The target was the Streptomyces killer toxin-like beta/gamma crystallin domain-containing protein from Crossiella.

Target sequence: MSTRVLTVLAMSAVSLGTVSVAPAFAINEIGALECNNPVWVDKYFIIGIRNNDGGFKRCFANAGERSLDQPGVTNFSSGNNKGWFEYEPGDGSRYRHSFGKNQSKYQRYGAVVKIHIDR

Starting nanobody, numbered sequentially: QVQLVESGGGLVQVGGSLRLSCVVSGSVKDLGIMGWYRQAPGKRREMVADIDIFEDPKYAGSVKGRFTISRDNAKKTSYLQMNNVKPEDTGVYYCRLFNFDDYWGQGTQVTVSS

Computed backbone of the complex, before any changes:
């Protein structure tokens, strides 16, 4: 009945505040096929990960901010992006690394927990 | 172009030793994780060992204590020292280089005979 629509509207009021900010400010993660396509590799912010099955990468695009929990990060490449990421190397502290365009670095970052890409 | 060239494969007796090498040729911006994988007939490709740029190795449980991975960054080369080989070590061994792209060699056959 129409009362269920009102429940959705109450959720939408909270969601409107969150949805207009969160989706518009959430970084897009790029699927593995496009992430591995060499034509696009210079566009993305990329983190390299080492795990027990070898290594892999995760690619991100568009301005915004995203929380995650990716352990095993050993490198990044910023591509055509400026911003920062936060990481926890396992010493009990959280650090922030700021980056400009076309930067890369190998470091035992440990867990990457937040990414921010500037407009 | 980046190419990975394996060498050192061949026939080895059970309990013997063999050393595999993988040379990265061409222009790479960074060396990353260098690894060795193997595939036996009728089986899926499995990780054998890898080593990151910090020279921290990892091994599959089946090869721990018998195999040693190392790298020489100046020569852009990884090595897999295979000691005390067993029949189950038979297969095609592939080297892998992962930095921001993923590169594979063509493979080298290792055959363990009694």
């Amino acid at each position: 009945m129409s009362t269920r629509v009102l429940t959705v509207l109450a959720m939408s009021a909270v969601s409107l505040g969150t949805v207009s900010v969160a989706p518009a400010f959430a970084i897009n993660e790029i699927g593995a096929l496009e992430c591995n396509n060499p034509v696009w590799v210079d566009k993305y912010f990329i983190i390299g990960i080492r795990n027990n099955d070898g290594g892999f990468k995760r690619c991100f695009a568009n301005a915004g901010e995203r929380s995650l929990d990716q352990p095993g990060v050993t490198n990044f490449s910023s591509g055509n992006n400026k911003g920062w990421f936060e990481y926890e190397p396992g010493d009990g502290s959280r650090y922030r690394h700021s980056f400009g365009k076309n930067q890369s670095k190998y470091q035992r970052y440990g867990a990457v927990v937040k990414i921010h890409i500037d407009r | 172009q980046v190419q990975l060239v394996e060498s050192g494969g061949g026939l080895v007796q059970v309990g013997g030793s063999l050393r595999l090498s993988c040379v990265v040729s061409g222009s790479v911006k960074d060396l990353g994780i260098m690894g060795w994988y193997r595939q036996a007939p009728g089986k899926r490709r499995e990780m054998v060992a890898d080593i990151d740029i910090f020279e921290d190795p990892k091994y599959a449980g089946s090869v721990k204590g018998r195999f040693t991975i190392s790298r020489d960054n100046a020569k852009k080369t990884s090595y897999l020292q295979m000691n005390n080989v067993k029949p189950e070590d038979t297969g095609v061994y592939y080297c892998r280089l992962f930095n921001f792209d993923d590169y594979w060699g063509q493979g080298t056959q290792v055959t363990v005979s009694s």

All structures and binding outcomes were computed, and none was tested experimentally.

## Mutant 1

Asp50Glu/Arg96Tyr replaced a CDR2 aspartate that salt-bridged and backbone hydrogen-bonded to target Arg50, and a CDR3 arginine hydrogen-bonded to the target Gly55 backbone. Predicted affinity weakened sharply. No reliable pose emerged, and either edit could have disrupted a polar anchor.

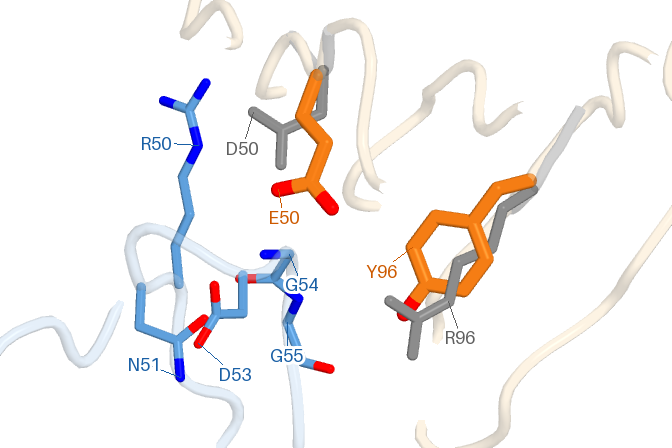
Asp50Glu/Arg96Tyr overlaid on the earlier pose near target Arg50 and Gly55, with old side chains gray, new ones orange and target residues blue. The close-ups each come from a single predicted structure, whose polar contacts are dashed; the text counts only contacts that most of the models share.

## Mutant 2

Glu55Gly/Lys58Gln changed CDR2, where Glu55 had no persistent contact and Lys58 lay against target Arg50. The mutant was predicted to outbind the running best and replaced it. Gly55 made no lasting contact either, while Gln58 stayed against target Arg50 and hydrogen-bonded to the target Asn51 backbone. Relief of like-charge repulsion probably helped, although neither edit was isolated.

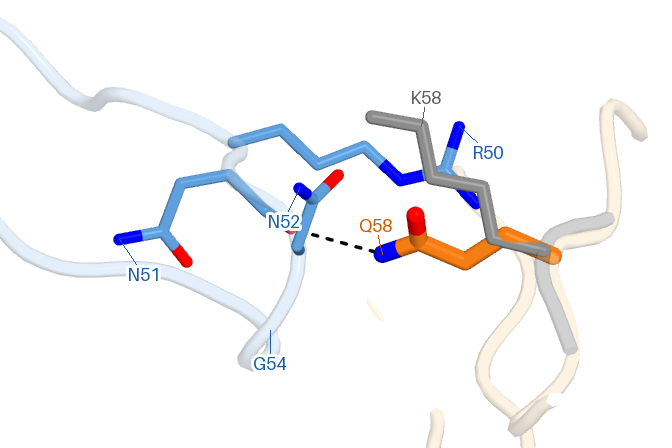
Lys58Gln near target Arg50 and Asn51.

## Mutant 3

Ile33Arg/Ile51Val altered CDR1 Ile33, which rested on target Arg50, and CDR2 Ile51, which grazed it. With these edits, predicted affinity fell steeply. The binder could not be placed with confidence, possibly because its new arginine repelled the target's.

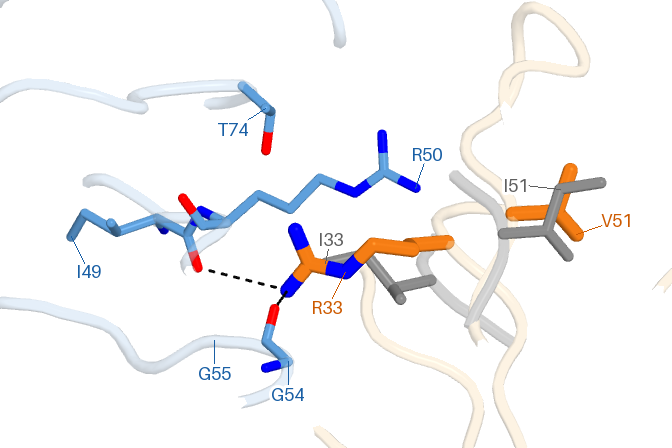
Ile33Arg/Ile51Val near target Arg50 and Gly54.

## Mutant 4

Asp30Tyr/Arg96Tyr replaced the CDR1 aspartate lying against target Tyr106 and the arginine bonded to target Gly55. The predicted result was a large loss relative to the running best. No dependable pose was found. Arg96Tyr, shared with mutant 1, was a plausible cause but was never tried alone.

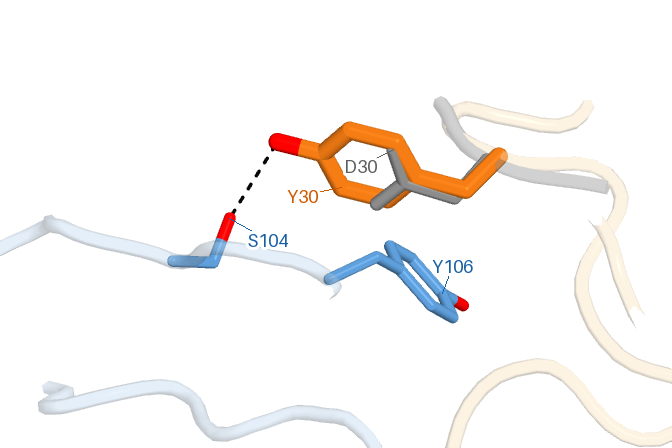
Asp30Tyr near target Ser104 and Tyr106.

## Mutant 5

Ile33Leu exchanged the isoleucine on target Arg50 for its isomer. The edit greatly boosted predicted binding and was carried forward. Leu33 retained that contact and also reached target Gly54. Branching farther from the backbone probably let it fit this surface more closely without adding charge.

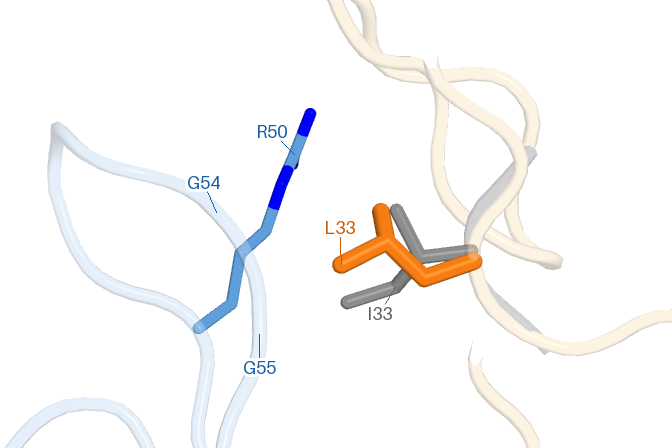
Ile33Leu near target Arg50, Gly54 and Gly55.

## Mutant 6

Asp30Leu removed a carboxylate that, in the running best, now hydrogen-bonded to target Tyr106 as well as lying against it. Predicted affinity weakened greatly. Leu30, unable to form that bond, only brushed target Ser104. Binder Lys29 gained a salt bridge to target Asp42, but CDR2 lost contacts with target Arg50 and Gln107, suggesting that Asp30 helped seat the wider interface.

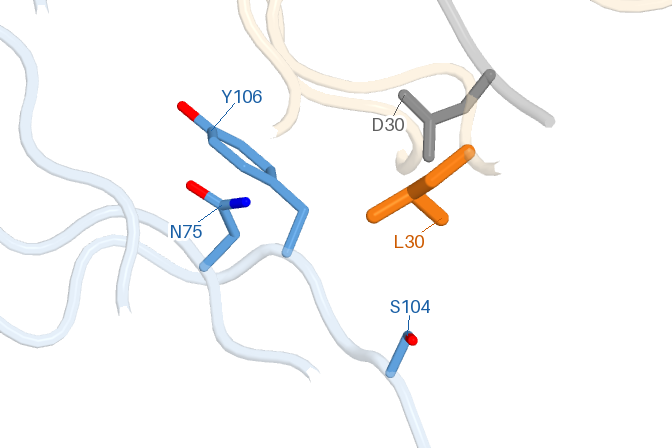
Asp30Leu near target Ser104 and Tyr106.

## Mutant 7

Leu33Ser/Asp52Tyr replaced the leucine on target Arg50 and Gly54, and a CDR2 aspartate salt-bridged to that arginine. The mutant fell far short of the running best in predicted binding. Ser33 merely skimmed target Tyr106, while Tyr52 contacted target Arg50 and Thr74 without a salt bridge. Binder Tyr37 and Asp50 lost hydrogen bonds to target Asp53 and Arg50, respectively. Reduced packing and lost charge pairing may both have contributed.

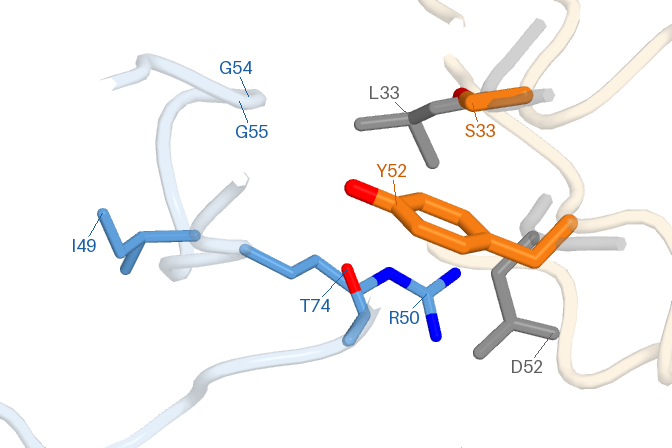
Leu33Ser/Asp52Tyr near target Arg50, Gly54 and Thr74.

## Mutant 8

Asp50Gln/Phe54Gln changed an acidic partner of target Arg50 and the CDR2 ring resting on target Tyr106, Gln107 and Arg108. Modelled affinity dropped heavily. No credible pose was obtained, plausibly because glutamine supplied neither the charge nor the aromatic surface.

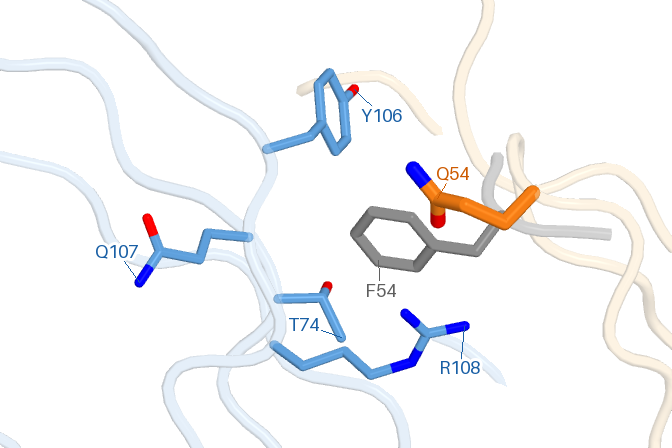
Phe54Gln overlaid on the earlier pose near target Tyr106, Gln107 and Arg108.

## Mutant 9

Gln58Tyr/Phe98Trp altered the glutamine contacting target Arg50 and Asn51, and the CDR3 ring on target Gly55, Phe56 and Lys57. The prediction was a loss against the running best. The pose shifted: Tyr58 met target Arg108, while Trp98 lay on target Gly48, Arg50, Gly55 and Phe56 and hydrogen-bonded to target Asn75. Binder Tyr37 traded its bond to target Asp53 for one to target Arg50, and binder Asp30 left target Tyr106. The larger rings together may have displaced the binder.

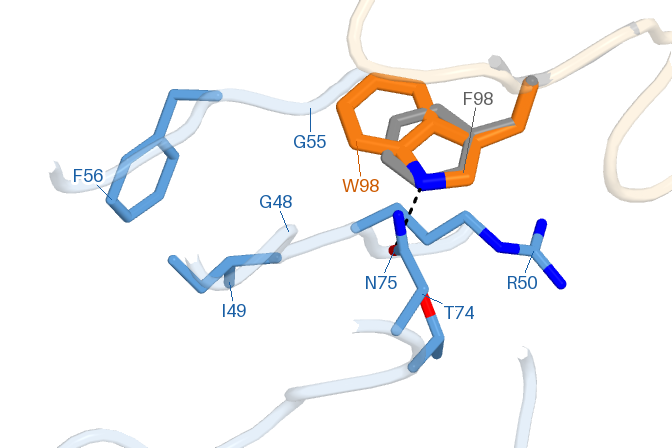
Phe98Trp near target Gly48, Phe56 and Asn75, with the old binder overlaid on the new pose.

## Mutant 10

Asp56Glu/Asn99Leu changed a CDR2 aspartate that salt-bridged target Arg108 and made a backbone hydrogen bond with target Arg50, and a CDR3 asparagine grazing target Tyr106. The pair greatly reduced predicted binding. Glu56 preserved the aspartate's interactions, and Leu99 settled against target Asn75 and Tyr106. Binder Asp30 lost its hold on that tyrosine, so the leucine may have crowded it out.

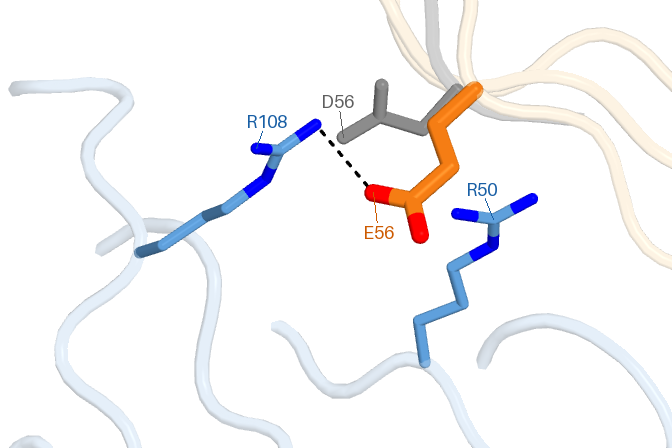
Asp56Glu near target Arg50 and Arg108.

## Mutant 11

Leu33His put an imidazole where leucine had covered target Arg50 and Gly54. Computed affinity weakened substantially. His33 instead hydrogen-bonded to target Thr74 and leaned on target Tyr106, while binder Asp30 and Asp50 lost hydrogen bonds. The polar ring apparently could not replace the aliphatic fit.

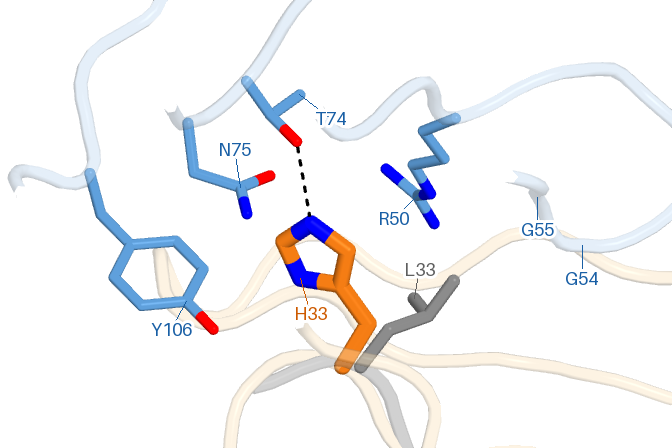
Leu33His near target Arg50, Thr74 and Tyr106.

## Mutant 12

Asp50Lys/Gln58Ser reversed the charge of one partner of target Arg50 and shortened another, which also bonded to target Asn51. The mutant was predicted to underperform the running best by a wide margin. It had no trustworthy pose, consistent with a salt bridge turning into repulsion, though the serine might also have mattered.

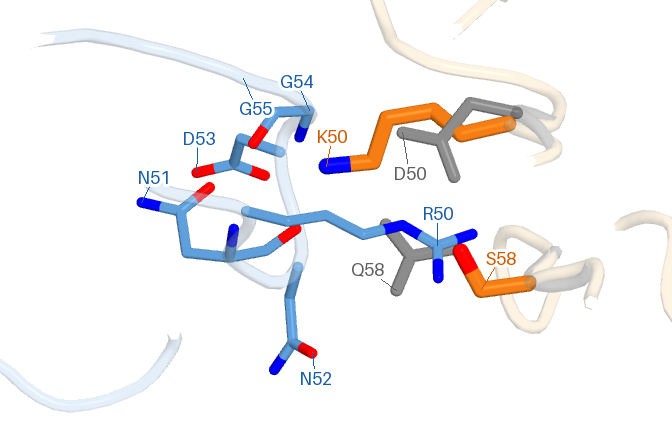
Asp50Lys/Gln58Ser overlaid on the earlier pose near target Arg50 and Asn51.

## Mutant 13

Gly32Ser/Phe54Leu changed a CDR1 glycine in marginal contact with target Tyr106, and the ring spanning target Tyr106 to Arg108. Expected affinity fell sharply. Ser32 made no stable contact, and Leu54 reached only target Tyr106. Binder Asp52 gained interactions with target Tyr106 and Arg108, but binder Asp30 lost the tyrosine. Leucine perhaps covered too little of this patch.

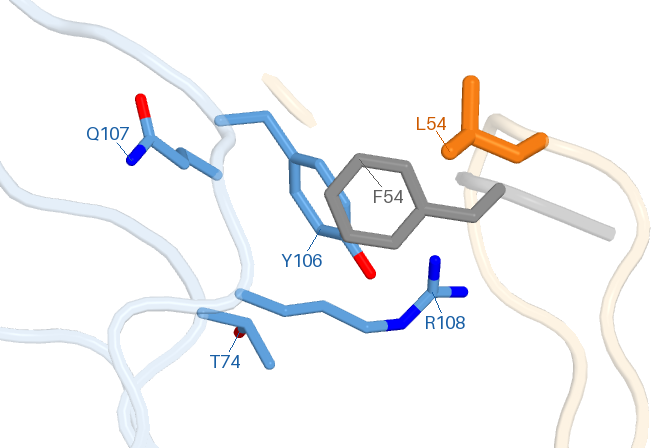
Phe54Leu near target Tyr106, Gln107 and Arg108.

## Mutant 14

Asp30Val/Phe54Val replaced two neighbors of target Tyr106, the hydrogen-bonding aspartate and the phenyl ring. The computed result was a large loss relative to the running best. The pose was unresolved, presumably because valine could reproduce neither interaction.

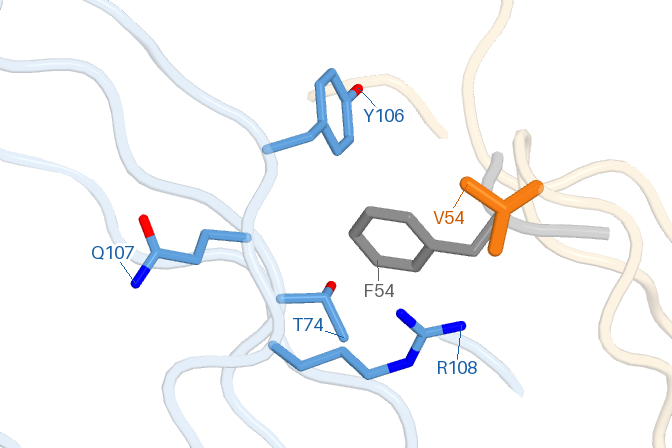
Phe54Val overlaid on the earlier pose near target Tyr106, Gln107 and Arg108.

## Mutant 15

Asp30Asn converted the carboxylate bonded to target Tyr106 into an amide of similar size. The edit severely reduced predicted binding. No convincing pose remained. The charged hydrogen-bond acceptor may have been important, but the contacts did not explain so large an effect.

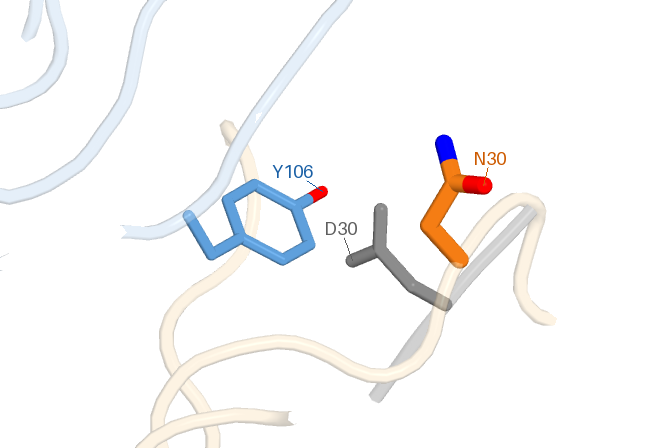
Asp30Asn beside target Tyr106.

## Mutant 16

Phe98Trp/Phe100Leu changed two CDR3 rings. Phe98 lay on target Gly55, Phe56 and Lys57, while Phe100 contacted target Ile46, Asn75, Phe76 and Ser77 and made a backbone hydrogen bond with target Lys57. Predicted affinity improved, and the mutant became the running best. Trp98 kept its predecessor's contacts and added target Gly48. Leu100 kept the hydrogen bond and nestled against target Ile46 and Lys57. The smaller leucine may have made room for the indole, which would fit the different outcome of mutant 9, but neither edit was tested alone.

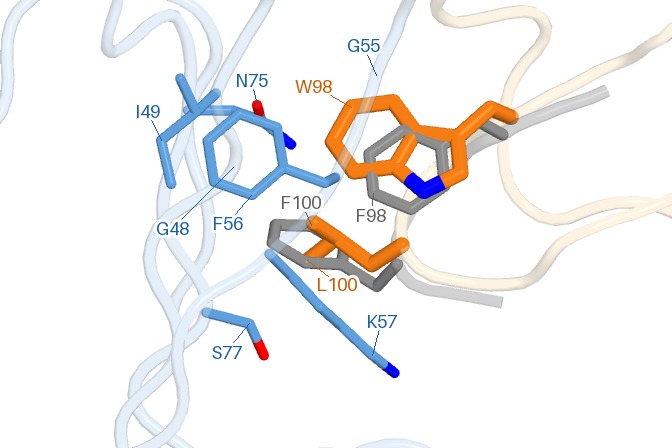
Phe98Trp/Phe100Leu near target Gly48, Phe56 and Lys57.

## Mutant 17

Phe54Ile replaced the ring on target Tyr106, Gln107 and Arg108 with a branched aliphatic group. The mutant trailed the running best badly in predicted binding. The pose moved, leaving Ile54 on target Gln107 alone. Binder Leu33 left target Gly54 for target Thr74 and Tyr106, and binder Asp30 and Tyr37 lost hydrogen bonds. Hydrophobicity without a broad, flat ring seemed insufficient.

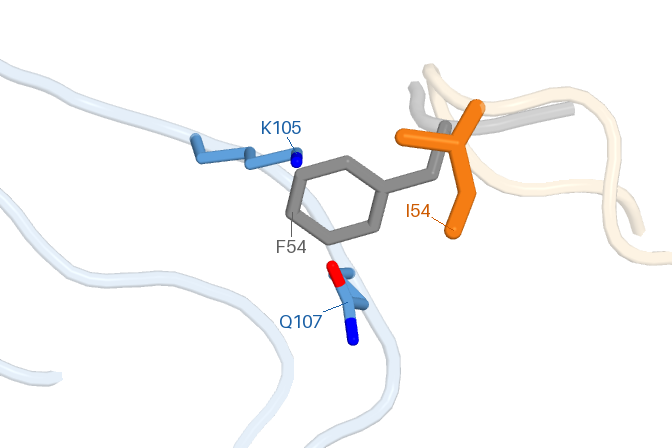
Phe54Ile near target Lys105 and Gln107, with the old binder overlaid on the new pose.

## Final design

The overall best was mutant 16, carrying Ile33Leu/Glu55Gly/Lys58Gln/Phe98Trp/Phe100Leu. Its modelled interface was confident, and its predicted binding far exceeded that of the starting nanobody.

Final sequence: QVQLVESGGGLVQVGGSLRLSCVVSGSVKDLGLMGWYRQAPGKRREMVADIDIFGDPQYAGSVKGRFTISRDNAKKTSYLQMNNVKPEDTGVYYCRLWNLDDYWGQGTQVTVSS

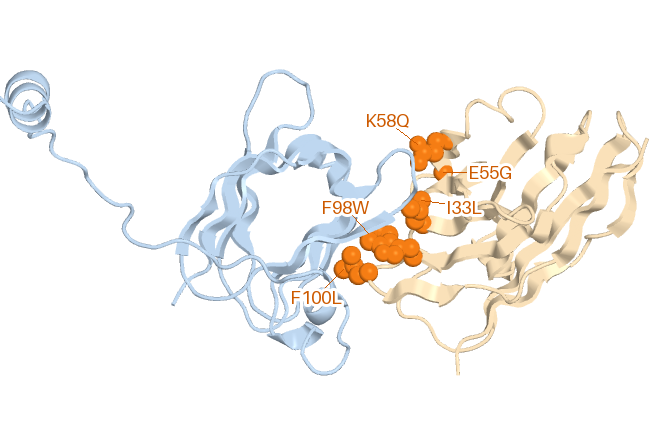
The final complex, with the target pale blue, the binder pale orange and side chains differing from the start as orange spheres.

The predictions favored surrounding target Arg50 with acidic and neutral binder residues: Asp50 and Asp52 for salt bridges, Leu33 for aliphatic packing, and Gln58 for an uncharged hydrogen bond to neighboring target Asn51. Binder Asp56 paired with target Arg108. At target Tyr106 to Arg108, they favored the binder's Asp30 carboxylate and aromatic Phe54, each supported by single edits. On the target strands bearing Ile46, Gly48 and Gly55 to Lys57, they favored the large binder Trp98 together with the smaller Leu100. Binder Tyr37 and Arg96 supplied hydrogen bonds to the target backbone at Asp53 and Gly55.

The predictions argued against added positive charge near target Arg50, polar residues at binder position 33, and replacement of binder Asp30 or Phe54, even conservatively. New contacts generally failed to compensate when these anchors were disturbed.